# Side-chain swaps in a minibinder against a JAB domain protein

The target is a JAB domain-containing protein from Candidatus Marsarchaeota, and the sequence shown may be just one domain of it. Its binding site combines a hydrophobic, partly aromatic surface with a more polar stretch rich in acidic residues.

Target sequence: MHRWKSARSSTLTPKHTHYISLATWLVVDKKILSVTIDEEALGFLFGYAREVYPREAIVALRGRIHKHGEVEVTETILPFKRVEGHGFSTWAHMGVVDSRLVGSGHSHPSGVLYPSDEDMLNFAGAVMLIVGPPYSSERDAAFYDRSRQRIPFNVRWRNPERKFVFKDSEEQN

Starting 73-residue minibinder: STSPARFILEFVKSIVSDIGKLKKLSKKELEIVEDTIDRNVSFYENKKNLSGDQKSYLKEYKKLRKKFRKFLQ

Predicted complex (target, then binder):
């Protein structure tokens, strides 16, 4: 089962997605003051990070960068295909990027929620998300800007009854 | 090294490996790609000890740098 949200992409226009944002996306020149991340987007990375532990999980973040320094993260997607010819595509691997790519995320199995020098070398987009064990609450995630400064963030809950989705961590292996 | 290093390498590779994509980049965007490649080569060349993955990243970035510079000629 695919772990990422499969948007029904039109096969009629995949080559109409503009490519120019990838190079510009590598150096986003915008002050970022806050992040709002959808519960399902964060939950996907938490689940993926648990699944591949002790290896690092890596994802691309999709959403919007708003005029006044707010970033919305509405999806997390897998950035790579492991093997050519599997029939799956990743927009990042094909070099096709739209303005909705806002950053990246990855897990630190060590639990350290601070980016390394190598992580900062590889910073792209507006924000970097780091998650760590036990992958169960907002305390297990942190966002950083290009200057290695922590950005405050909130989780957007689509259904208030689902606020406990991260707290059932003992059953996720 | 880490999965984030592979992530950025694959983005740069996707751009540099496709002449059609390179031709569509502005001069400023080409400078950004070149700077990204050069920063990574410099970072790994200056590390005292490289992991197996990091050695692979350096080798791949040097290959991409060669391709990119050939395109610019």
């Amino acid at each position: 089962m695919h772990r990422w949200k499969s948007a029904r992409s039109s096969t009629l226009t995949p080559k109409h997605t503009h490519y120019i944002s990838l190079a510009t996306w590598l150096v986003v020149d915008k002050k970022i003051l806050s992040v709002t991340i959808d519960e399902e987007a964060l939950g996907f990375l938490f689940g993926y990070a648990r699944e591949v532990y002790p290896r690092e999980a890596i994802v691309a973040l999709r959403g919007r960068i708003h005029k006044h320094g707010e970033v919305e993260v509405t999806e997390t997607i897998l950035p790579f295909k492991r093997v050519e010819g599997h029939g799956f595509s990743t927009w990042a691997h094909m070099g096709v990027v739209d303005s909705r790519l806002v950053g990246s995320g990855h897990s630190h199995p060590s639990g350290v929620l601070y980016p390394s020098d190598e992580d900062m070398l590889n910073f792209a987009g507006a924000v970097m998300l780091i998650v760590g064990p036990p992958y169960s609450s907002e305390r297990d995630a942190a966002f950083y800007d290009r200057s290695r400064q922590r950005i405050p963030f909130n989780v957007r809950w689509r259904n208030p009854e689902r606020k406990f989705v991260f707290k059932d961590s003992e059953e996720q292996n | 090294s880490t999965s984030p290093a592979r992530f950025i390498l694959e983005f740069v590779k996707s751009i540099v490996s496709d002449i059609g994509k390179l031709k569509k980049l502005s001069k400023k965007e080409l400078e950004i790609v070149e700077d990204t490649i050069d920063r990574n080569v410099s970072f790994y060349e200056n590390k005292k000890n490289l992991s197996g993955d990091q050695k692979s990243y350096l080798k791949e970035y040097k290959k991409l740098r060669k391709k990119f510079r050939k395109f610019l000629q």

At the start, binder helix 1 lies against target residues including Leu22, Trp25, Ile58 and Phe80. Helix 3 runs from the target's Ala23 and Thr24 to its Asp117, Glu118 and Leu121. All structures and outcomes here are computational predictions, and none has been confirmed by experiment. Each trial alters the best design so far, called the current lead, and is compared with it.

## Trial 1: phenylalanine 11 to isoleucine

Swapping the binder's phenylalanine 11 to isoleucine improves the modelled interface. Both side chains reach from helix 1 to the target's Leu22 and Trp25, but isoleucine trades Ala92 for Leu26 and Phe88. Binder Ile15 also gains target Ala23. The smaller, branched side chain probably fits this hydrophobic patch better than a flat ring does. The swap is carried forward.

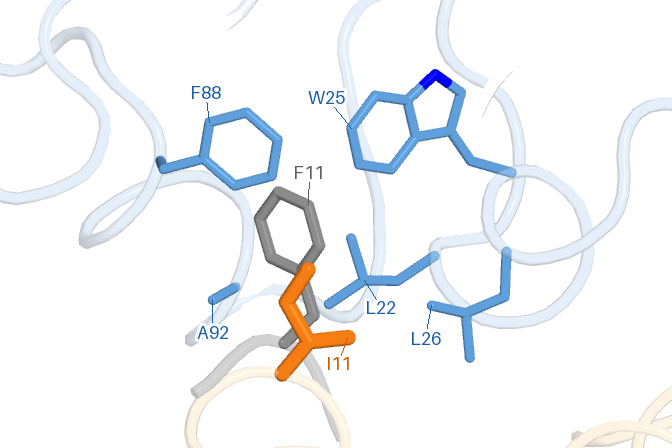
Phenylalanine 11 (gray) to isoleucine (orange), with target Leu22, Trp25, Leu26, Phe88 and Ala92 in blue. These views use one predicted model apiece and draw its polar contacts as dashes; the text goes by what most predictions agree on, which may be fewer bonds.

## Trial 2: glutamate 29 to aspartate

Changing glutamate 29 to aspartate in helix 3 leaves predicted binding essentially unchanged. The shorter acid still hydrogen bonds to target Ser21 and Thr24 and rests against Ala23, which binder Ile32 now touches too. These hydroxyl groups seem reachable at either length. The current lead keeps Glu29.

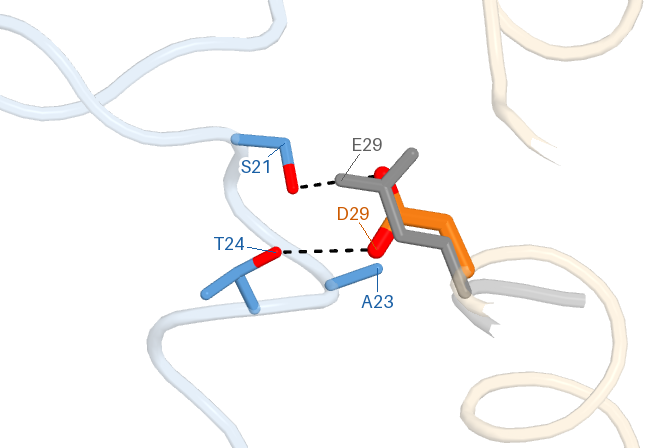
Glutamate 29 to aspartate, beside target Ser21, Ala23 and Thr24.

## Trial 3: glutamate 10 to glutamine

With glutamate 10 swapped to glutamine, the design ranks better. This helix 1 position lies against target Phe80 before and after, so the contacts do not explain the gain. One possibility is that a neutral amide is easier than a charged carboxylate to shield from water beside an aromatic ring. Gln10 joins the current lead.

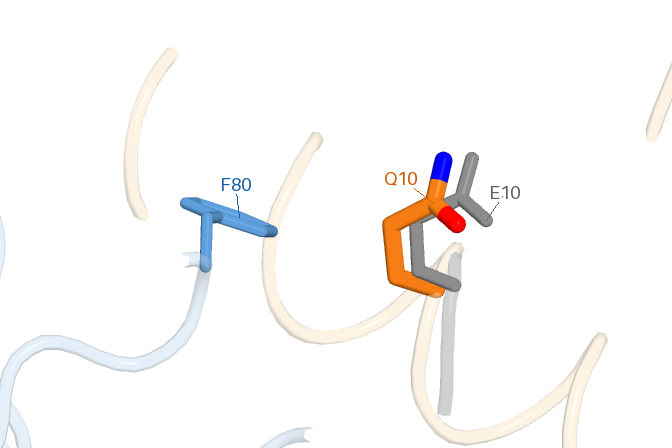
Glutamate 10 to glutamine, next to target Phe80.

## Trial 4: arginine 6 to methionine and asparagine 40 to tyrosine

Swapping arginine 6 to methionine and asparagine 40 to tyrosine makes the modelled interaction much weaker. In helix 1, Arg6 leans on target Phe80, which methionine only grazes. In helix 3, Tyr40 keeps asparagine's contact with target Leu121 and adds hydrogen bonds to that residue's backbone and to Asn122.

Binder Thr2 and Pro4 also gain contacts, but Ser3 loses its hydrogen bonds to target Glu56 and its contact with Ile58. The losses may outweigh the gains, though neither swap can be singled out. Both are dropped.

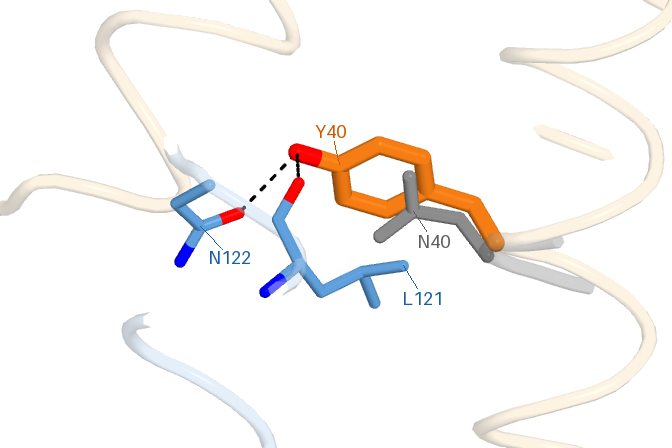
Asparagine 40 to tyrosine, with target Leu121 and Asn122.

## Trial 5: lysine 21 to histidine and glutamate 29 to lysine

Together, lysine 21 to histidine and glutamate 29 to lysine reduce predicted binding. Lys21, in helix 2, hydrogen bonds to the backbone of target His93, whereas histidine merely brushes Met94 and Val96. Lys29 still bonds to target Thr24 but touches Ser21 without bonding to it. Binder Ser3 again loses its bonds to target Glu56. The missing hydrogen bonds are a plausible cause, and neither swap is kept.

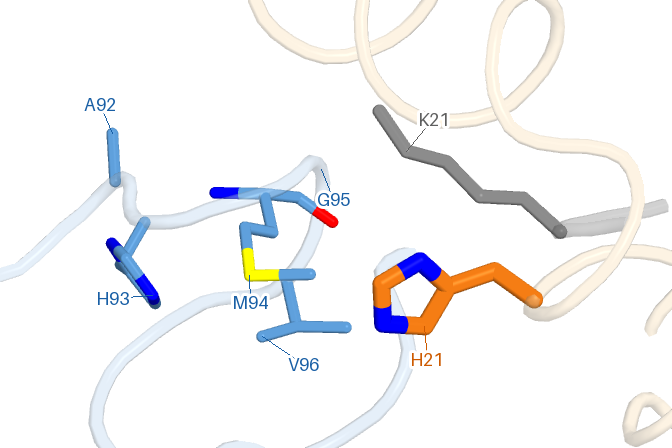
Lysine 21 to histidine, near the target stretch from Ala92 to Val96.

## Trial 6: serine 3 to histidine and glutamate 29 to leucine

The design with serine 3 changed to histidine and glutamate 29 to leucine ranks far worse. His3, early in helix 1, touches target Glu56 and Glu118 without serine's hydrogen bonds. Leu29 meets target Tyr19 and Ala23, but its side chain cannot bond to Ser21 or Thr24.

The binder shifts, forming a salt bridge from its Asp18 to target Lys15 while helix 1 gives up contacts with target Phe80 and Phe88. Removing polar anchors at both places may be what lets it move. The current lead stands.

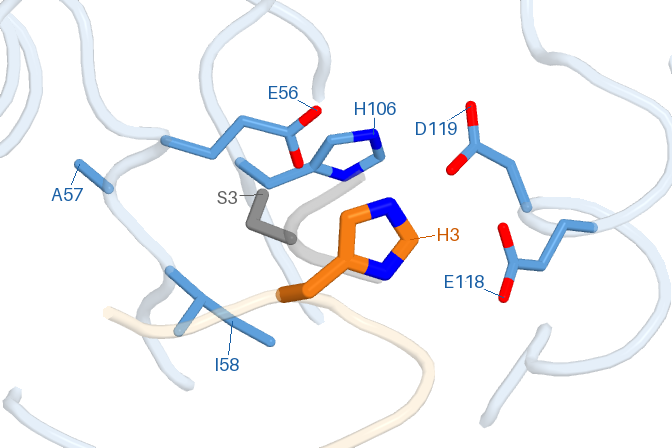
Serine 3 to histidine, among target residues including Glu56, Ile58 and Glu118.

## Trial 7: phenylalanine 43 to isoleucine

When phenylalanine 43 is swapped to isoleucine, the modelled interface deteriorates sharply. The ring on helix 3 lies across target Asp117, Glu118 and Leu121. The variant cannot be placed reliably on the target, so its contacts are unknown. A shorter, branched side chain may be unable to cover the same surface. Phe43 stays.

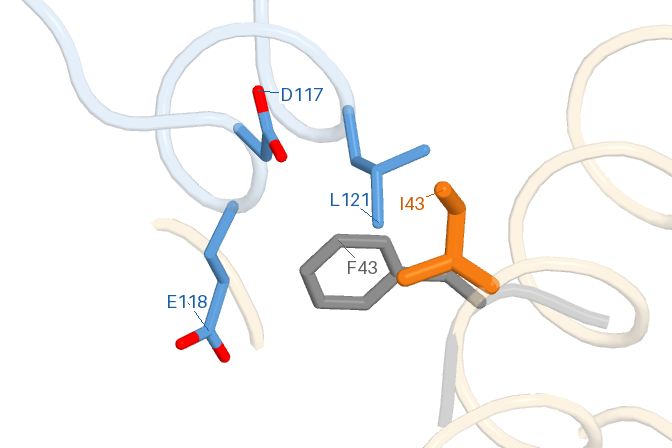
Phenylalanine 43 to isoleucine, with target Asp117, Glu118 and Leu121.

## Trial 8: threonine 36 to glutamate and phenylalanine 43 to tyrosine

Pairing threonine 36 to glutamate with phenylalanine 43 to tyrosine, both in helix 3, weakens the modelled interaction. Position 36 goes from a faint contact with target Leu26 to faint contacts with Leu121 and Asn122. Tyr43 retains target Glu118 and Leu121 but loses Asp117. An added negative charge near this acidic region could be costly, although this trial cannot separate the swaps. The pair is set aside.

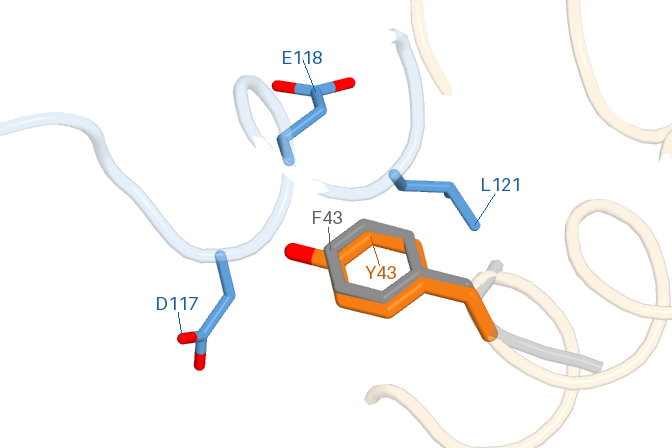
Phenylalanine 43 to tyrosine, beside target Asp117, Glu118 and Leu121.

## Trial 9: isoleucine 8 to methionine and asparagine 40 to glutamine

Changing isoleucine 8 to methionine and asparagine 40 to glutamine makes the modelled interaction stronger. Met8, in helix 1, keeps target Asn122 and also reaches Leu26. Gln40 stays against target Leu121 and adds a hydrogen bond to Asn122. Elsewhere, binder Tyr44 gains target Leu121, while binder Ala5 leaves target Glu118 and binder Ser14 loses its bond to the target's Ala92 backbone.

Longer, flexible side chains may span the gap better, but the credit belongs to the pair. Both enter the current lead.

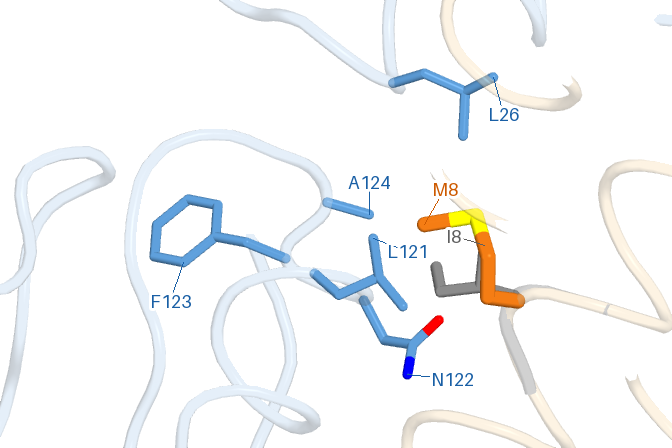
Isoleucine 8 to methionine, with target Leu26 and the stretch from Leu121 to Ala124.

## Trial 10: serine 3 to phenylalanine and lysine 21 to tyrosine

With serine 3 swapped to phenylalanine and lysine 21 to tyrosine, predicted binding is greatly reduced. Phe3 keeps target Ile58 but loses Glu56, and Tyr21 sits against target Gly95 instead of bonding to the His93 backbone. Binder Ser1 and Thr2 lose their bonds to target Asp119 and Glu56, respectively, and binder Arg6 leaves target Phe80. The rings appear to be poor substitutes for these polar links, and neither is adopted.

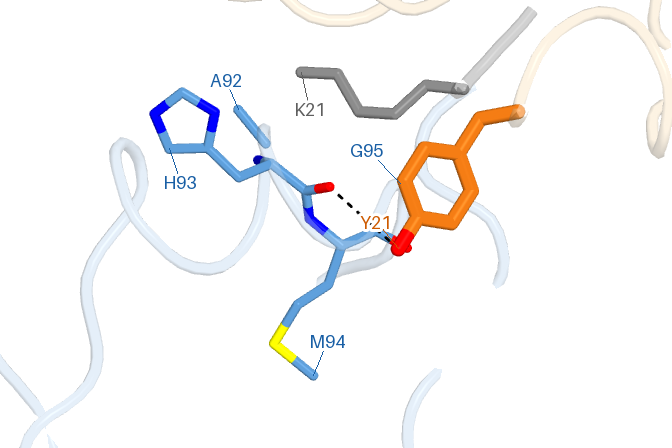
Lysine 21 to tyrosine, near target Ala92, His93, Met94 and Gly95.

## Trial 11: serine 1 to glycine

Swapping serine 1 to glycine gives a design that ranks about the same. Serine, at the tip of the binder chain, hydrogen bonds to target Glu56, His106 and Asp119, while glycine makes no consistent contact. Bonds from a mobile chain end may be worth little more than bonds to water. Ser1 is retained.

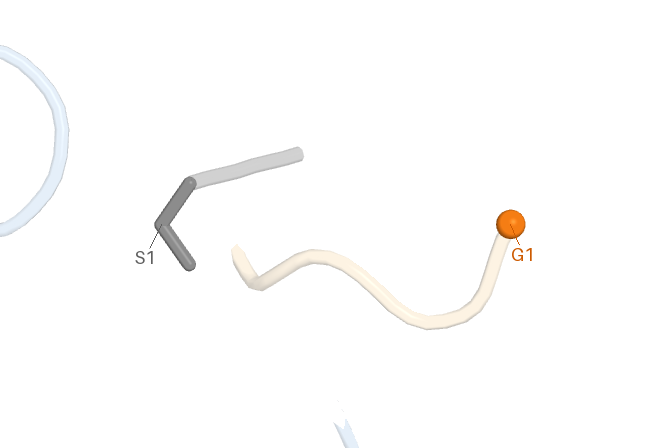
Serine 1 to glycine, with the old binder superimposed on the new pose.

## Trial 12: serine 3 to tyrosine and lysine 21 to threonine

After serine 3 is changed to tyrosine and lysine 21 to threonine, the modelled interface deteriorates. Thr21 preserves the bond to the target's His93 backbone, but Tyr3 touches target Glu56 and Ile58 without hydrogen bonding. Binder Phe7 loses target Trp25, and binder Ile11 loses target Leu26 and Phe88. Bulk at position 3 may unseat helix 1, though that swap is not tested alone. The current lead is unaltered.

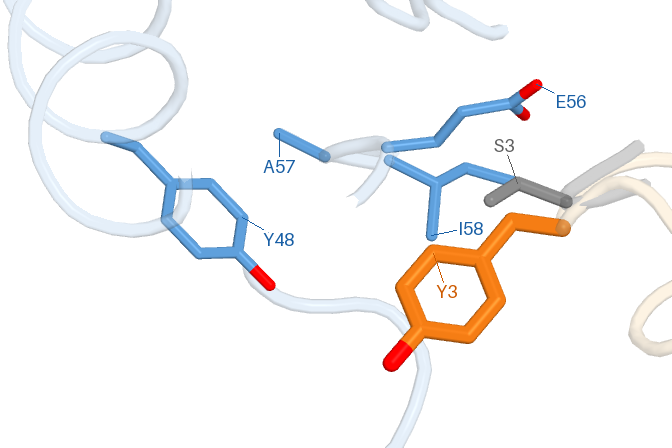
Serine 3 to tyrosine, with target Tyr48, Glu56, Ala57 and Ile58.

## Trial 13: glutamate 29 to glutamine

Glutamate 29 to glutamine makes no clear difference to the modelled interaction. The amide keeps target Ala23 and the bond to Thr24 but gives up Ser21, and binder Leu25 gains contact with target Ala23. Together with the aspartate result, this suggests that neither exact length nor negative charge is essential here. Glu29 remains.

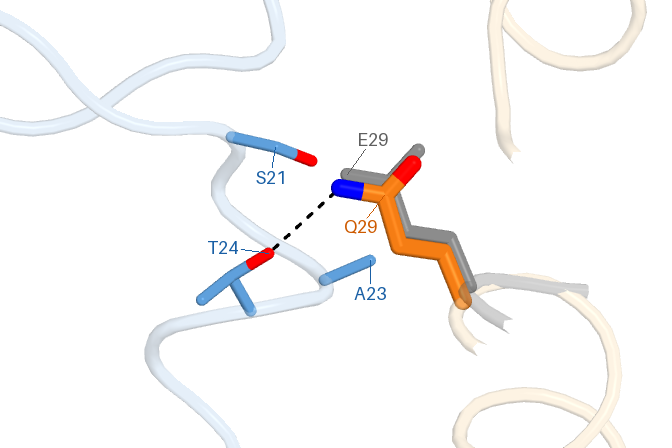
Glutamate 29 to glutamine, beside target Ser21, Ala23 and Thr24.

## Trial 14: phenylalanine 43 to tyrosine

On its own, phenylalanine 43 to tyrosine leaves predicted binding about level. The ring again covers target Glu118 and Leu121 and loses Asp117. Given the isoleucine result, an aromatic face seems to be what matters. This also points to binder Glu36 as the likelier problem in trial 8, although the current lead has changed since then. Phe43 is kept.

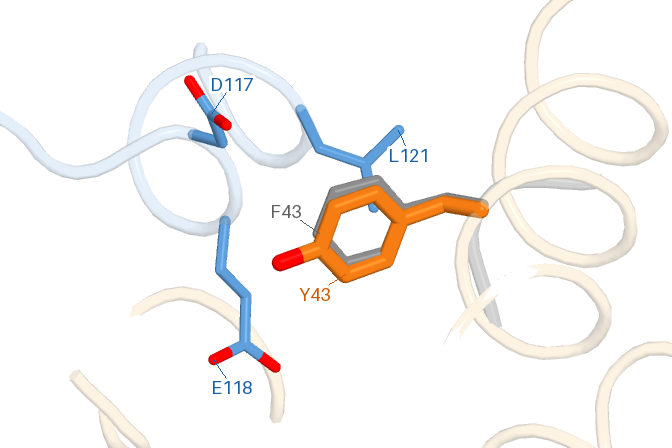
Phenylalanine 43 to tyrosine, with target Asp117, Glu118 and Leu121.

## Trial 15: proline 4 to glutamine

With proline 4 swapped to glutamine in helix 1, the ranking holds steady. Proline rests on target Ile58 and His106. Glutamine leaves Ile58, touches target Met128 and hydrogen bonds to Ser104, His106 and the Asn122 backbone. The new bonds may only offset the cost of burying an amide and losing proline's rigidity. The swap is not carried forward.

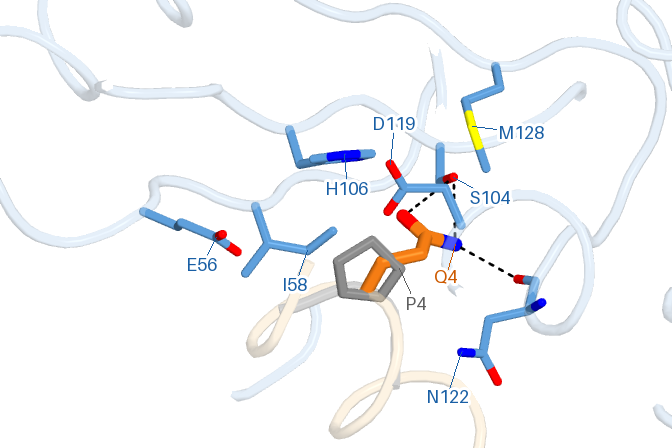
Proline 4 to glutamine, among target residues including Ile58, Ser104, His106, Asn122 and Met128.

## The resulting design

The best design overall comes from trial 9 and ranks far better than the start, with a confidently predicted interface. It combines isoleucine 8 to methionine, glutamate 10 to glutamine, phenylalanine 11 to isoleucine and asparagine 40 to glutamine.

Final sequence: STSPARFMLQIVKSIVSDIGKLKKLSKKELEIVEDTIDRQVSFYENKKNLSGDQKSYLKEYKKLRKKFRKFLQ

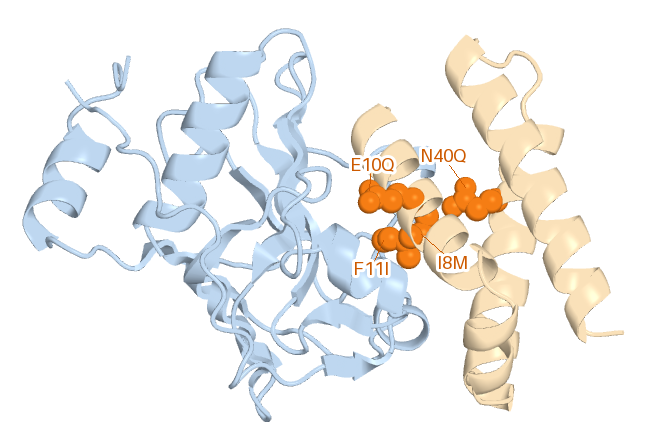
The whole final complex, with the target pale blue, the binder pale orange and side chains that differ from the start as orange spheres.

## What this target wants from a binder

The predictions favor a hydrophobic face on helix 1, where binder Phe7, Ile11 and Ile15 cover the target surface around Leu22, Trp25 and Phe88. Isoleucine is preferred to phenylalanine at position 11, and a neutral amide to an acid at position 10, beside target Phe80. Binder Met8 and Gln40 are favored as a pair around target Asn122. Position 43 appears to need an aromatic ring against target Glu118 and Leu121.

The better-ranked designs also keep polar anchors: a small Ser3 bonded to target Glu56, Lys21 reaching the target's His93 backbone, and an acid or amide at position 29 facing target Thr24. Positions 1 and 4 tolerate the swaps tried, so hydrogen bonds alone are a poor guide to rank.

The predictions argue against isoleucine at position 43. They also disfavor bulky rings at position 3, methionine at 6 with tyrosine at 40, lysine or leucine at 29, and glutamate at 36, though all of those cautions rest on paired swaps.